User: The target is a bacterial PIN domain-containing protein.

Target sequence: MTRLILDAGALVAWERADRSMVAALEVAQRYRLDLRTTGIVVAQVWRDPAGRQARLARLLAAVDIVAVDEALGRRAGELLGMTGTSDAVDATVVAVAATGDRVLTSDVGDIERLASAAGLALHVTRC

Starting minibinder sequence: SIKELLLKAIKLFKESGSTDDVEAIVDALVEAGELTESQPFEVALKIVMSYGGDEKESAKEILEFIKKN

Predicted complex (target, then binder):
Amino acid sequence: MTRLILDAGALVAWERADRSMVAALEVAQRYRLDLRTTGIVVAQVWRDPAGRQARLARLLAAVDIVAVDEALGRRAGELLGMTGTSDAVDATVVAVAATGDRVLTSDVGDIERLASAAGLALHVTRC
Amino acid sequence: SIKELLLKAIKLFKESGSTDDVEAIVDALVEAGELTESQPFEVALKIVMSYGGDEKESAKEILEFIKKN
Repeated sequence: MTRLILDAGALVAWERADRSMVAALEVAQRYRLDLRTTGIVVAQVWRDPAGRQARLARLLAAVDIVAVDEALGRRAGELLGMTGTSDAVDATVVAVAATGDRVLTSDVGDIERLASAAGLALHVTRC
Repeated sequence: SIKELLLKAIKLFKESGSTDDVEAIVDALVEAGELTESQPFEVALKIVMSYGGDEKESAKEILEFIKKN
């Protein structure tokens, strides 16, 4: 079963009830895609001031949130070295992907560059 | 034509916010042999993610995706 991988831009869009993002997740559910992100992506979007992120929390409960352990960190770092780039969080998004996975991202170019370095054929869609 | 159906799906989603008509049009394209069975999710996703953009350009881009993949 293939996955839909969400970056911070996708999670922010969901949190604000963006019409396209709500629809995208409905489509993903109908096609039975598993949702994935990484713990450091969550760190980019989670602040929980006075409990105001209940909507985001409901989505995250349905997402496979991959912990950034040493092995994942080393894979992400290798991708950054190969591409000469510095966005470690984007690198973790690619590092948890496999060929055939889908990525919703606000930064298509960076994700595609990292995917190419990883030798992955990903389906990348700008959100 | 395929492009006309894609444009219709984009407009219906823009008008209603519902994925039902998008999915119906994508299913019709599959039944007509215009999409392979591996393309429907990506086409449906691209239709709903084209909201806010130019409808005709989005339909053209999705058609090009179908032809290349």

Model: Every structure and effect on binding described here is computed, not measured in an experiment.

User: With the starting design as the template, meaning the best so far, what does the binder swap Glu23→Trp do?

Model: It is computed to be about neutral. In helix 2, the glutamate lies against target Arg30 and Tyr31 and hydrogen-bonds to the latter. Tryptophan leaves Tyr31 to cover target Glu26, Val27 and Arg30, while Arg30's salt bridge passes from binder Asp20 to Asp27. The gains and losses may cancel, and the template stays.

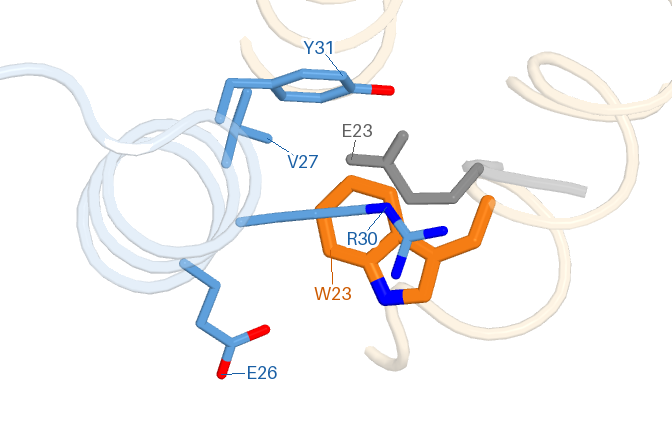
Glu23→Trp, with the old side chain gray, the new one orange, and target Glu26, Val27, Arg30 and Tyr31 blue. The close-ups each come from a single predicted structure, whose polar contacts are dashed; the discussion ignores those that don't recur across predictions.

User: What about Phe41→Ile, in helix 3?

Model: This swap is expected to hurt badly. The phenylalanine nestles among target Val27, Ala28, Tyr31, Leu33 and Arg102. A shorter, branched side chain may fill that mostly nonpolar patch poorly, but the candidate cannot be placed reliably on the target, so its contacts are unknown.

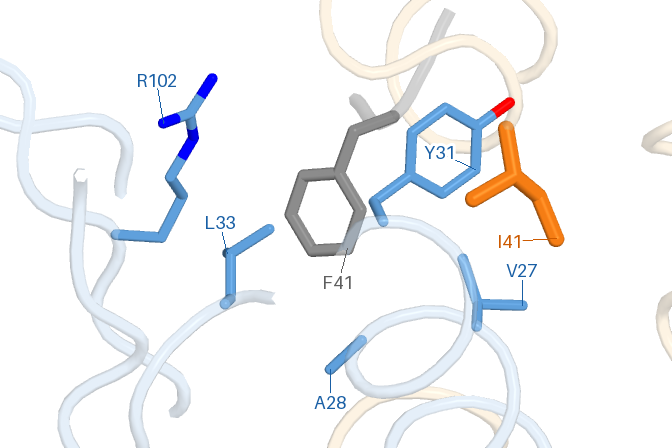
Phe41→Ile, overlaid on the template's pose, with target Val27, Ala28, Tyr31, Leu33 and Arg102.

User: How does Glu42→Tyr fare?

Model: It is computed to be strongly unfavorable. This helix 3 glutamate forms a salt bridge with target Arg102 and touches target His123. Tyrosine keeps only the histidine contact, and binder Asp20 also loses its bridge to target Arg30. The missing negative charge beside Arg102 is a likely cause.

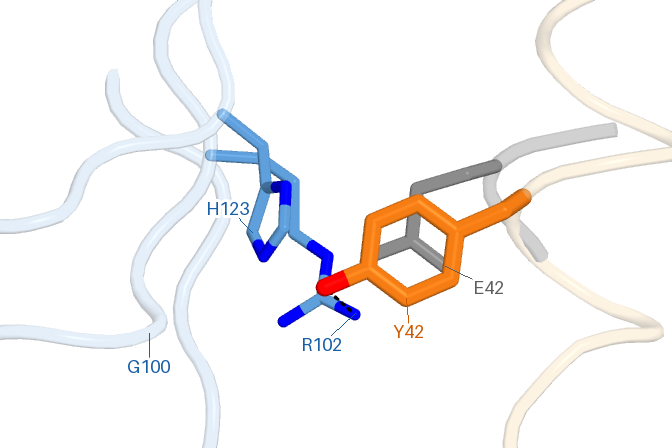
Glu42→Tyr beside target Gly100, Arg102 and His123.

User: And Met49→Arg, farther along that helix?

Model: That is expected to hurt a great deal. Methionine rests against target Ser20, Thr125 and Cys127. Arginine still reaches them, adding a salt bridge to target Asp18 and hydrogen bonds to Ser20 and the target backbone at Arg126 and Cys127. These contacts don't explain the result, though stripping water from a charged group may cost more than the new bonds repay.

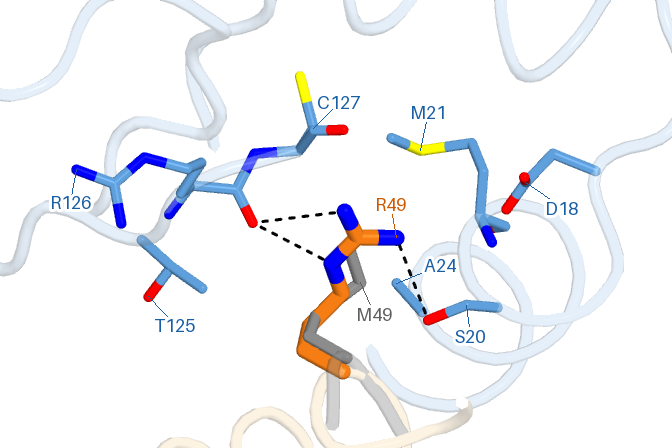
Met49→Arg with target Asp18, Ser20, Thr125, Arg126 and Cys127.

User: What happens with Phe41→Leu?

Model: The swap is computed to be unfavorable. Leucine holds on to target Tyr31 and Leu33 but misses Val27, Ala28 and Arg102. Binder Leu45 shifts toward target Val27 and Arg102, leaving Leu104 and Thr125. Being hydrophobic seems insufficient without the ring's reach.

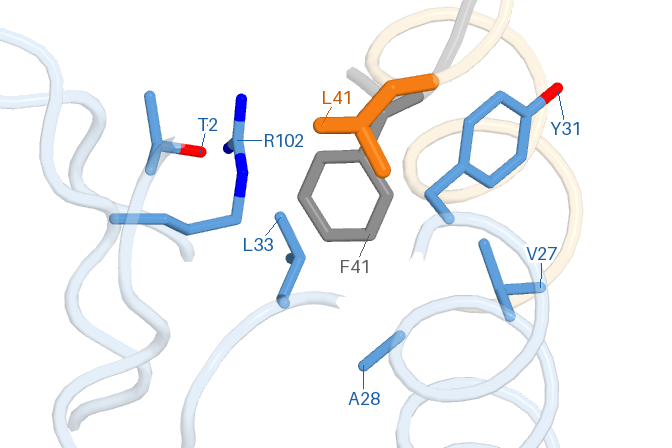
Phe41→Leu among target Val27, Ala28, Tyr31, Leu33 and Arg102.

User: What does Phe41→Tyr give?

Model: It is expected to hurt severely. Tyrosine touches the same target residues as phenylalanine, and the only contact lost is the bridge from binder Asp20 to target Arg30. That hardly accounts for so large an effect. Possibly the added hydroxyl is poorly accommodated in this largely nonpolar site.

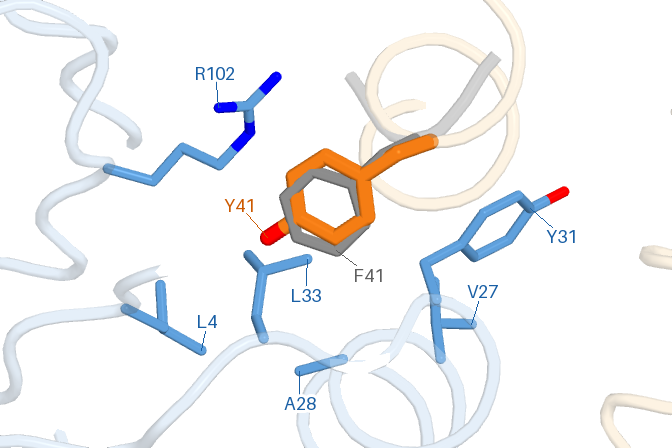
Phe41→Tyr among target Leu4, Val27, Ala28, Tyr31, Leu33 and Arg102.

User: In helix 1, how does Phe13→Leu compare?

Model: This candidate is computed to be unfavorable. The ring lies against target Arg19 and Ala23, whereas leucine finds no lasting contact. The backbone hydrogen bond from binder Lys14 to target Arg19 also disappears. Leucine probably cannot span the gap.

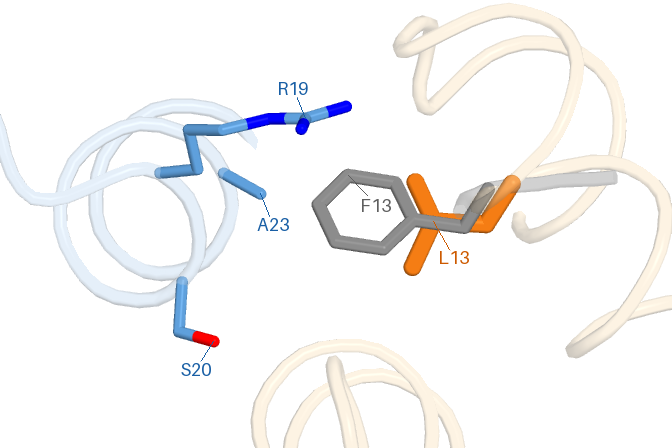
Phe13→Leu near target Arg19, Ser20 and Ala23.

User: And Phe13→Tyr?

Model: Tyrosine here is computed to be highly unfavorable. It keeps the contact with target Ala23 but exchanges packing against target Arg19 for a hydrogen bond to that residue's backbone. The bond may be a poor substitute for ring packing, although the size of the penalty is not obvious from the contacts.

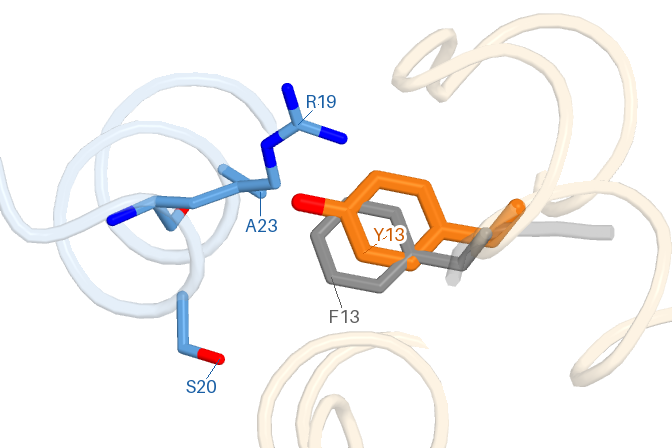
Phe13→Tyr near target Arg19, Ser20 and Ala23.

User: What is the effect of Ala44→Leu, in helix 3?

Model: It is expected to hurt. Alanine touches target Val27, and leucine extends to Tyr31 as well, but binder Tyr51 loses its hydrogen bond to target Arg19. Extra bulk at this close approach may change how the helix sits.

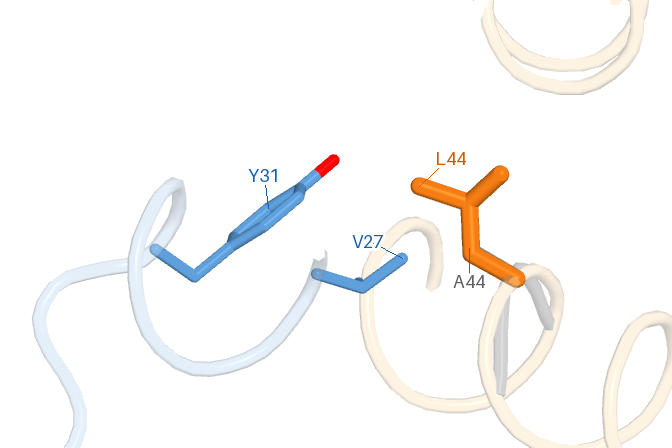
Ala44→Leu facing target Val27 and Tyr31.

User: How about Thr19→Asp, in helix 2?

Model: That swap is computed to be unfavorable. Threonine's contacts with target Ala23 and Val27 vanish, and aspartate brings a negative charge close to target Glu26, which probably repels it. Losses elsewhere include the bridge from binder Asp20 to target Arg30 and the hydrogen bond from binder Tyr51 to target Arg19.

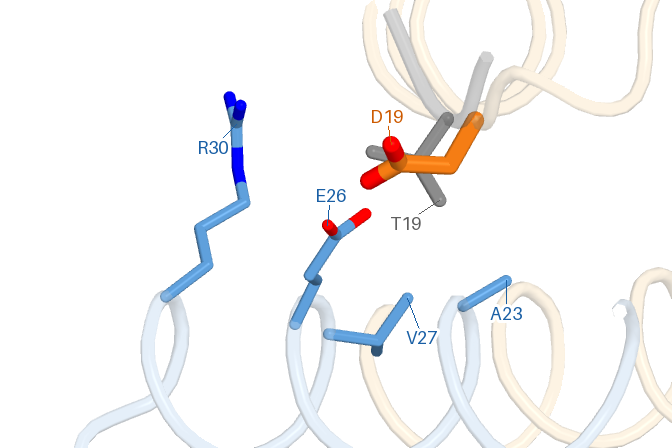
Thr19→Asp with target Ala23, Glu26, Val27 and Arg30.

User: Where does Phe13→Ile land?

Model: It is expected to hurt. Isoleucine only grazes target Arg19 and Ala23, where phenylalanine packs fully. Together with the leucine candidate, this suggests that a branched aliphatic side chain cannot stand in for the flat ring.

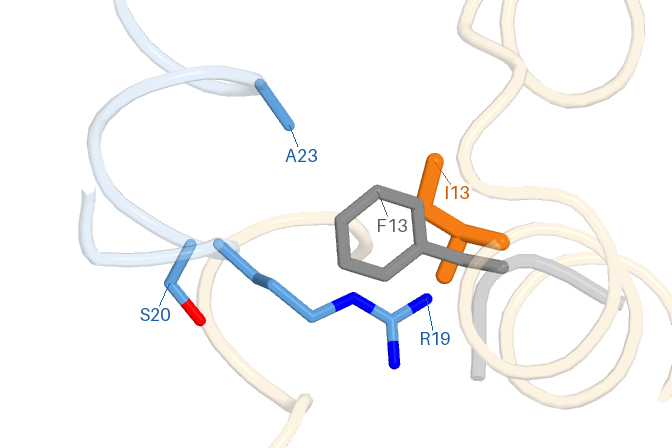
Phe13→Ile near target Arg19, Ser20 and Ala23.

User: What does Val26→Trp do in helix 2?

Model: The change is computed to be very unfavorable. Valine makes only glancing contact with target Tyr31, and the tryptophan candidate has no trustworthy bound arrangement to inspect. The large ring might crowd the interface or the binder's own helices, but that is conjecture.

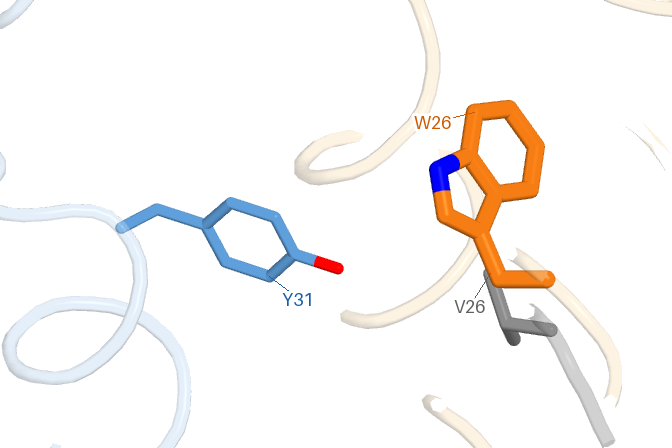
Val26→Trp beside target Tyr31.

User: And Leu45→Phe, in helix 3?

Model: It is expected to make little difference. Phenylalanine keeps leucine's contacts with target Ala24, Leu104 and Thr125 and adds Arg102. However, binder Phe41 loses touch with that arginine, and binder Tyr51 loses its hydrogen bond to target Arg19. The larger side chain seems merely to redistribute contacts, and the starting design remains the template.

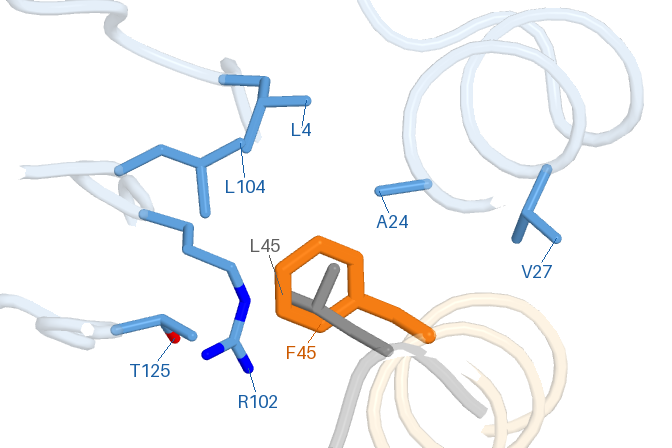
Leu45→Phe among target Ala24, Arg102, Leu104 and Thr125.

User: What comes of Glu23→Asn?

Model: It is computed to be strongly favorable, and this candidate becomes the template. Asparagine still lies against target Arg30 but gives up glutamate's packing and hydrogen bond with target Tyr31. Binder Asp27 replaces Asp20 as Arg30's salt-bridge partner, and binder Tyr51 loses its hydrogen bond to target Arg19.

Tryptophan also removes the charge and brings the same change of partner, with no net gain, so those features alone cannot explain the result. A compact polar side chain may simply fit better beside Arg30.

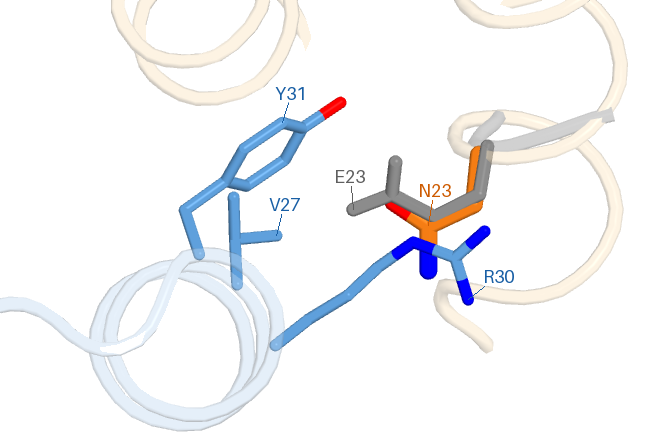
Glu23→Asn with target Val27, Arg30 and Tyr31.

User: With Asn23 in place, what does Thr19→Gln do?

Model: It is expected to hurt. In this template, threonine touches target Ala23 and Val27 and hydrogen-bonds to target Glu26. Glutamine keeps that bond and the Val27 contact, but leans on Glu26 instead of Ala23. Aspartate loses Ala23 too, which suggests that threonine's close fit there matters.

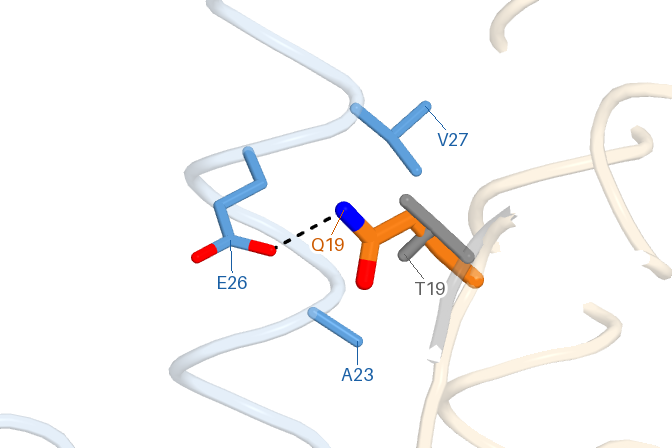
Thr19→Gln with target Ala23, Glu26 and Val27.

User: How does Glu42→Asp turn out?

Model: This swap is expected to help, so Asp42 joins Asn23 in the template. Aspartate preserves the salt bridge to target Arg102 and the contact with target His123, and now packs against Arg102 as well. Binder Lys46 gains a hydrogen bond to target Thr125, while binder Met49 and Phe65 reach target Leu104 and His123, respectively. The shorter acid plausibly lets the surfaces draw closer while retaining the charge that tyrosine lacks.

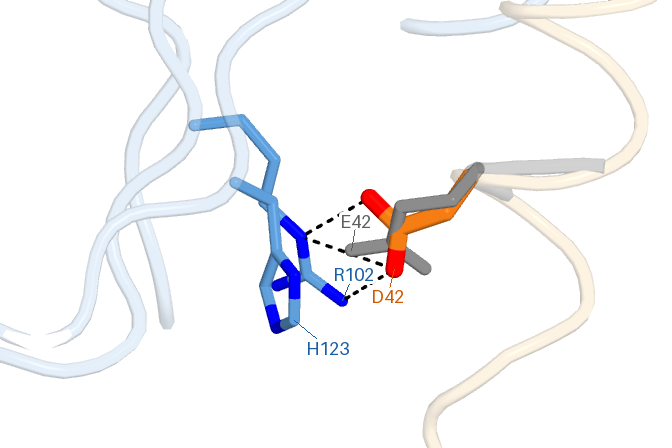
Glu42→Asp beside target Arg102 and His123.

User: On that template, what about Phe41→Met?

Model: Methionine is computed to be unfavorable. It retains target Tyr31, Leu33 and Arg102 but misses Leu4, Val27 and Ala28, all of which the ring now touches. Binder Leu45 again moves off target Leu104 and Thr125 toward Val27, as with leucine at position 41. A flexible chain apparently leaves the site underfilled.

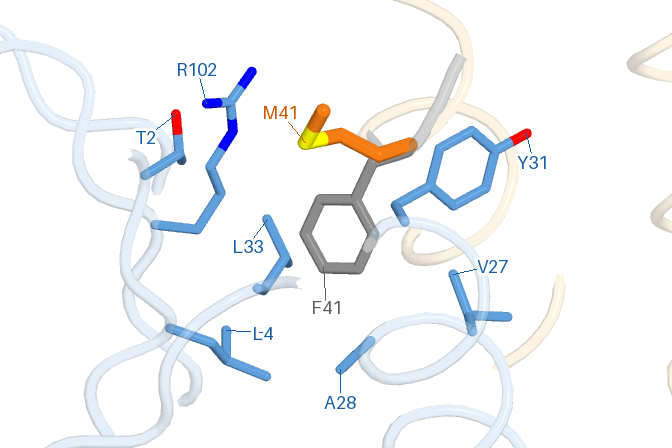
Phe41→Met among target Leu4, Val27, Ala28, Tyr31, Leu33 and Arg102.

User: And Phe41→Lys?

Model: Lysine is expected to hurt. It keeps the same reduced set of contacts as methionine and puts a positive charge near target Arg102. That arginine also loses its backbone hydrogen bond with binder Ser38 and its packing against binder Asp42. Poorer filling and repulsion probably both contribute.

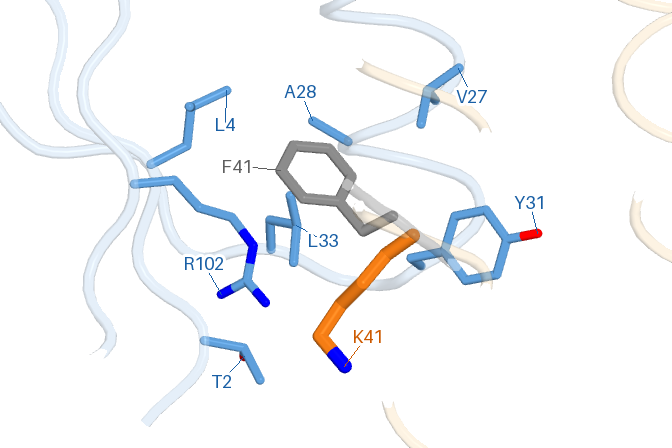
Phe41→Lys among target Leu4, Val27, Ala28, Tyr31, Leu33 and Arg102.

User: Which design is best overall?

Model: The template carrying Glu23→Asn and Glu42→Asp is computed to be far more favorable than the start, and its interface is predicted with confidence.

Its sequence is: SIKELLLKAIKLFKESGSTDDVNAIVDALVEAGELTESQPFDVALKIVMSYGGDEKESAKEILEFIKKN

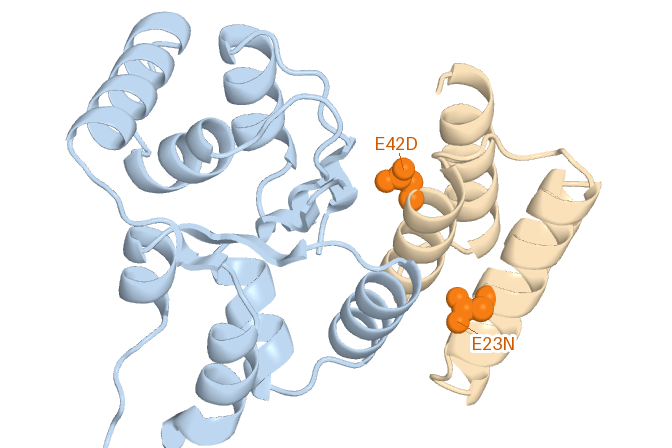
The whole final complex, with the target pale blue, the binder pale orange, and binder Asn23 and Asp42 as orange spheres.

User: What does this target want from a binder?

Model: The predictions favor a nonpolar face on binder helix 3. Phe41 fills the patch around target Val27, Tyr31 and Leu33, supported by a small Ala44, leucine or phenylalanine at 45, Met49 and the untested Val48. In helix 1, they favor Phe13 against target Arg19 and Ala23.

Around that core, they prefer short polar side chains: binder Thr19 by target Ala23 and Glu26, binder Asn23 by target Arg30, and binder Asp42 paired with target Arg102.

They disfavor replacing the phenylalanine at binder position 13 or 41, even with tyrosine. They also count against bulk at 26 or 44, losing the acid at 42, arginine at 49, and like charges beside target Glu26 or Arg102. Extra hydrogen bonds alone do not ensure better predicted binding.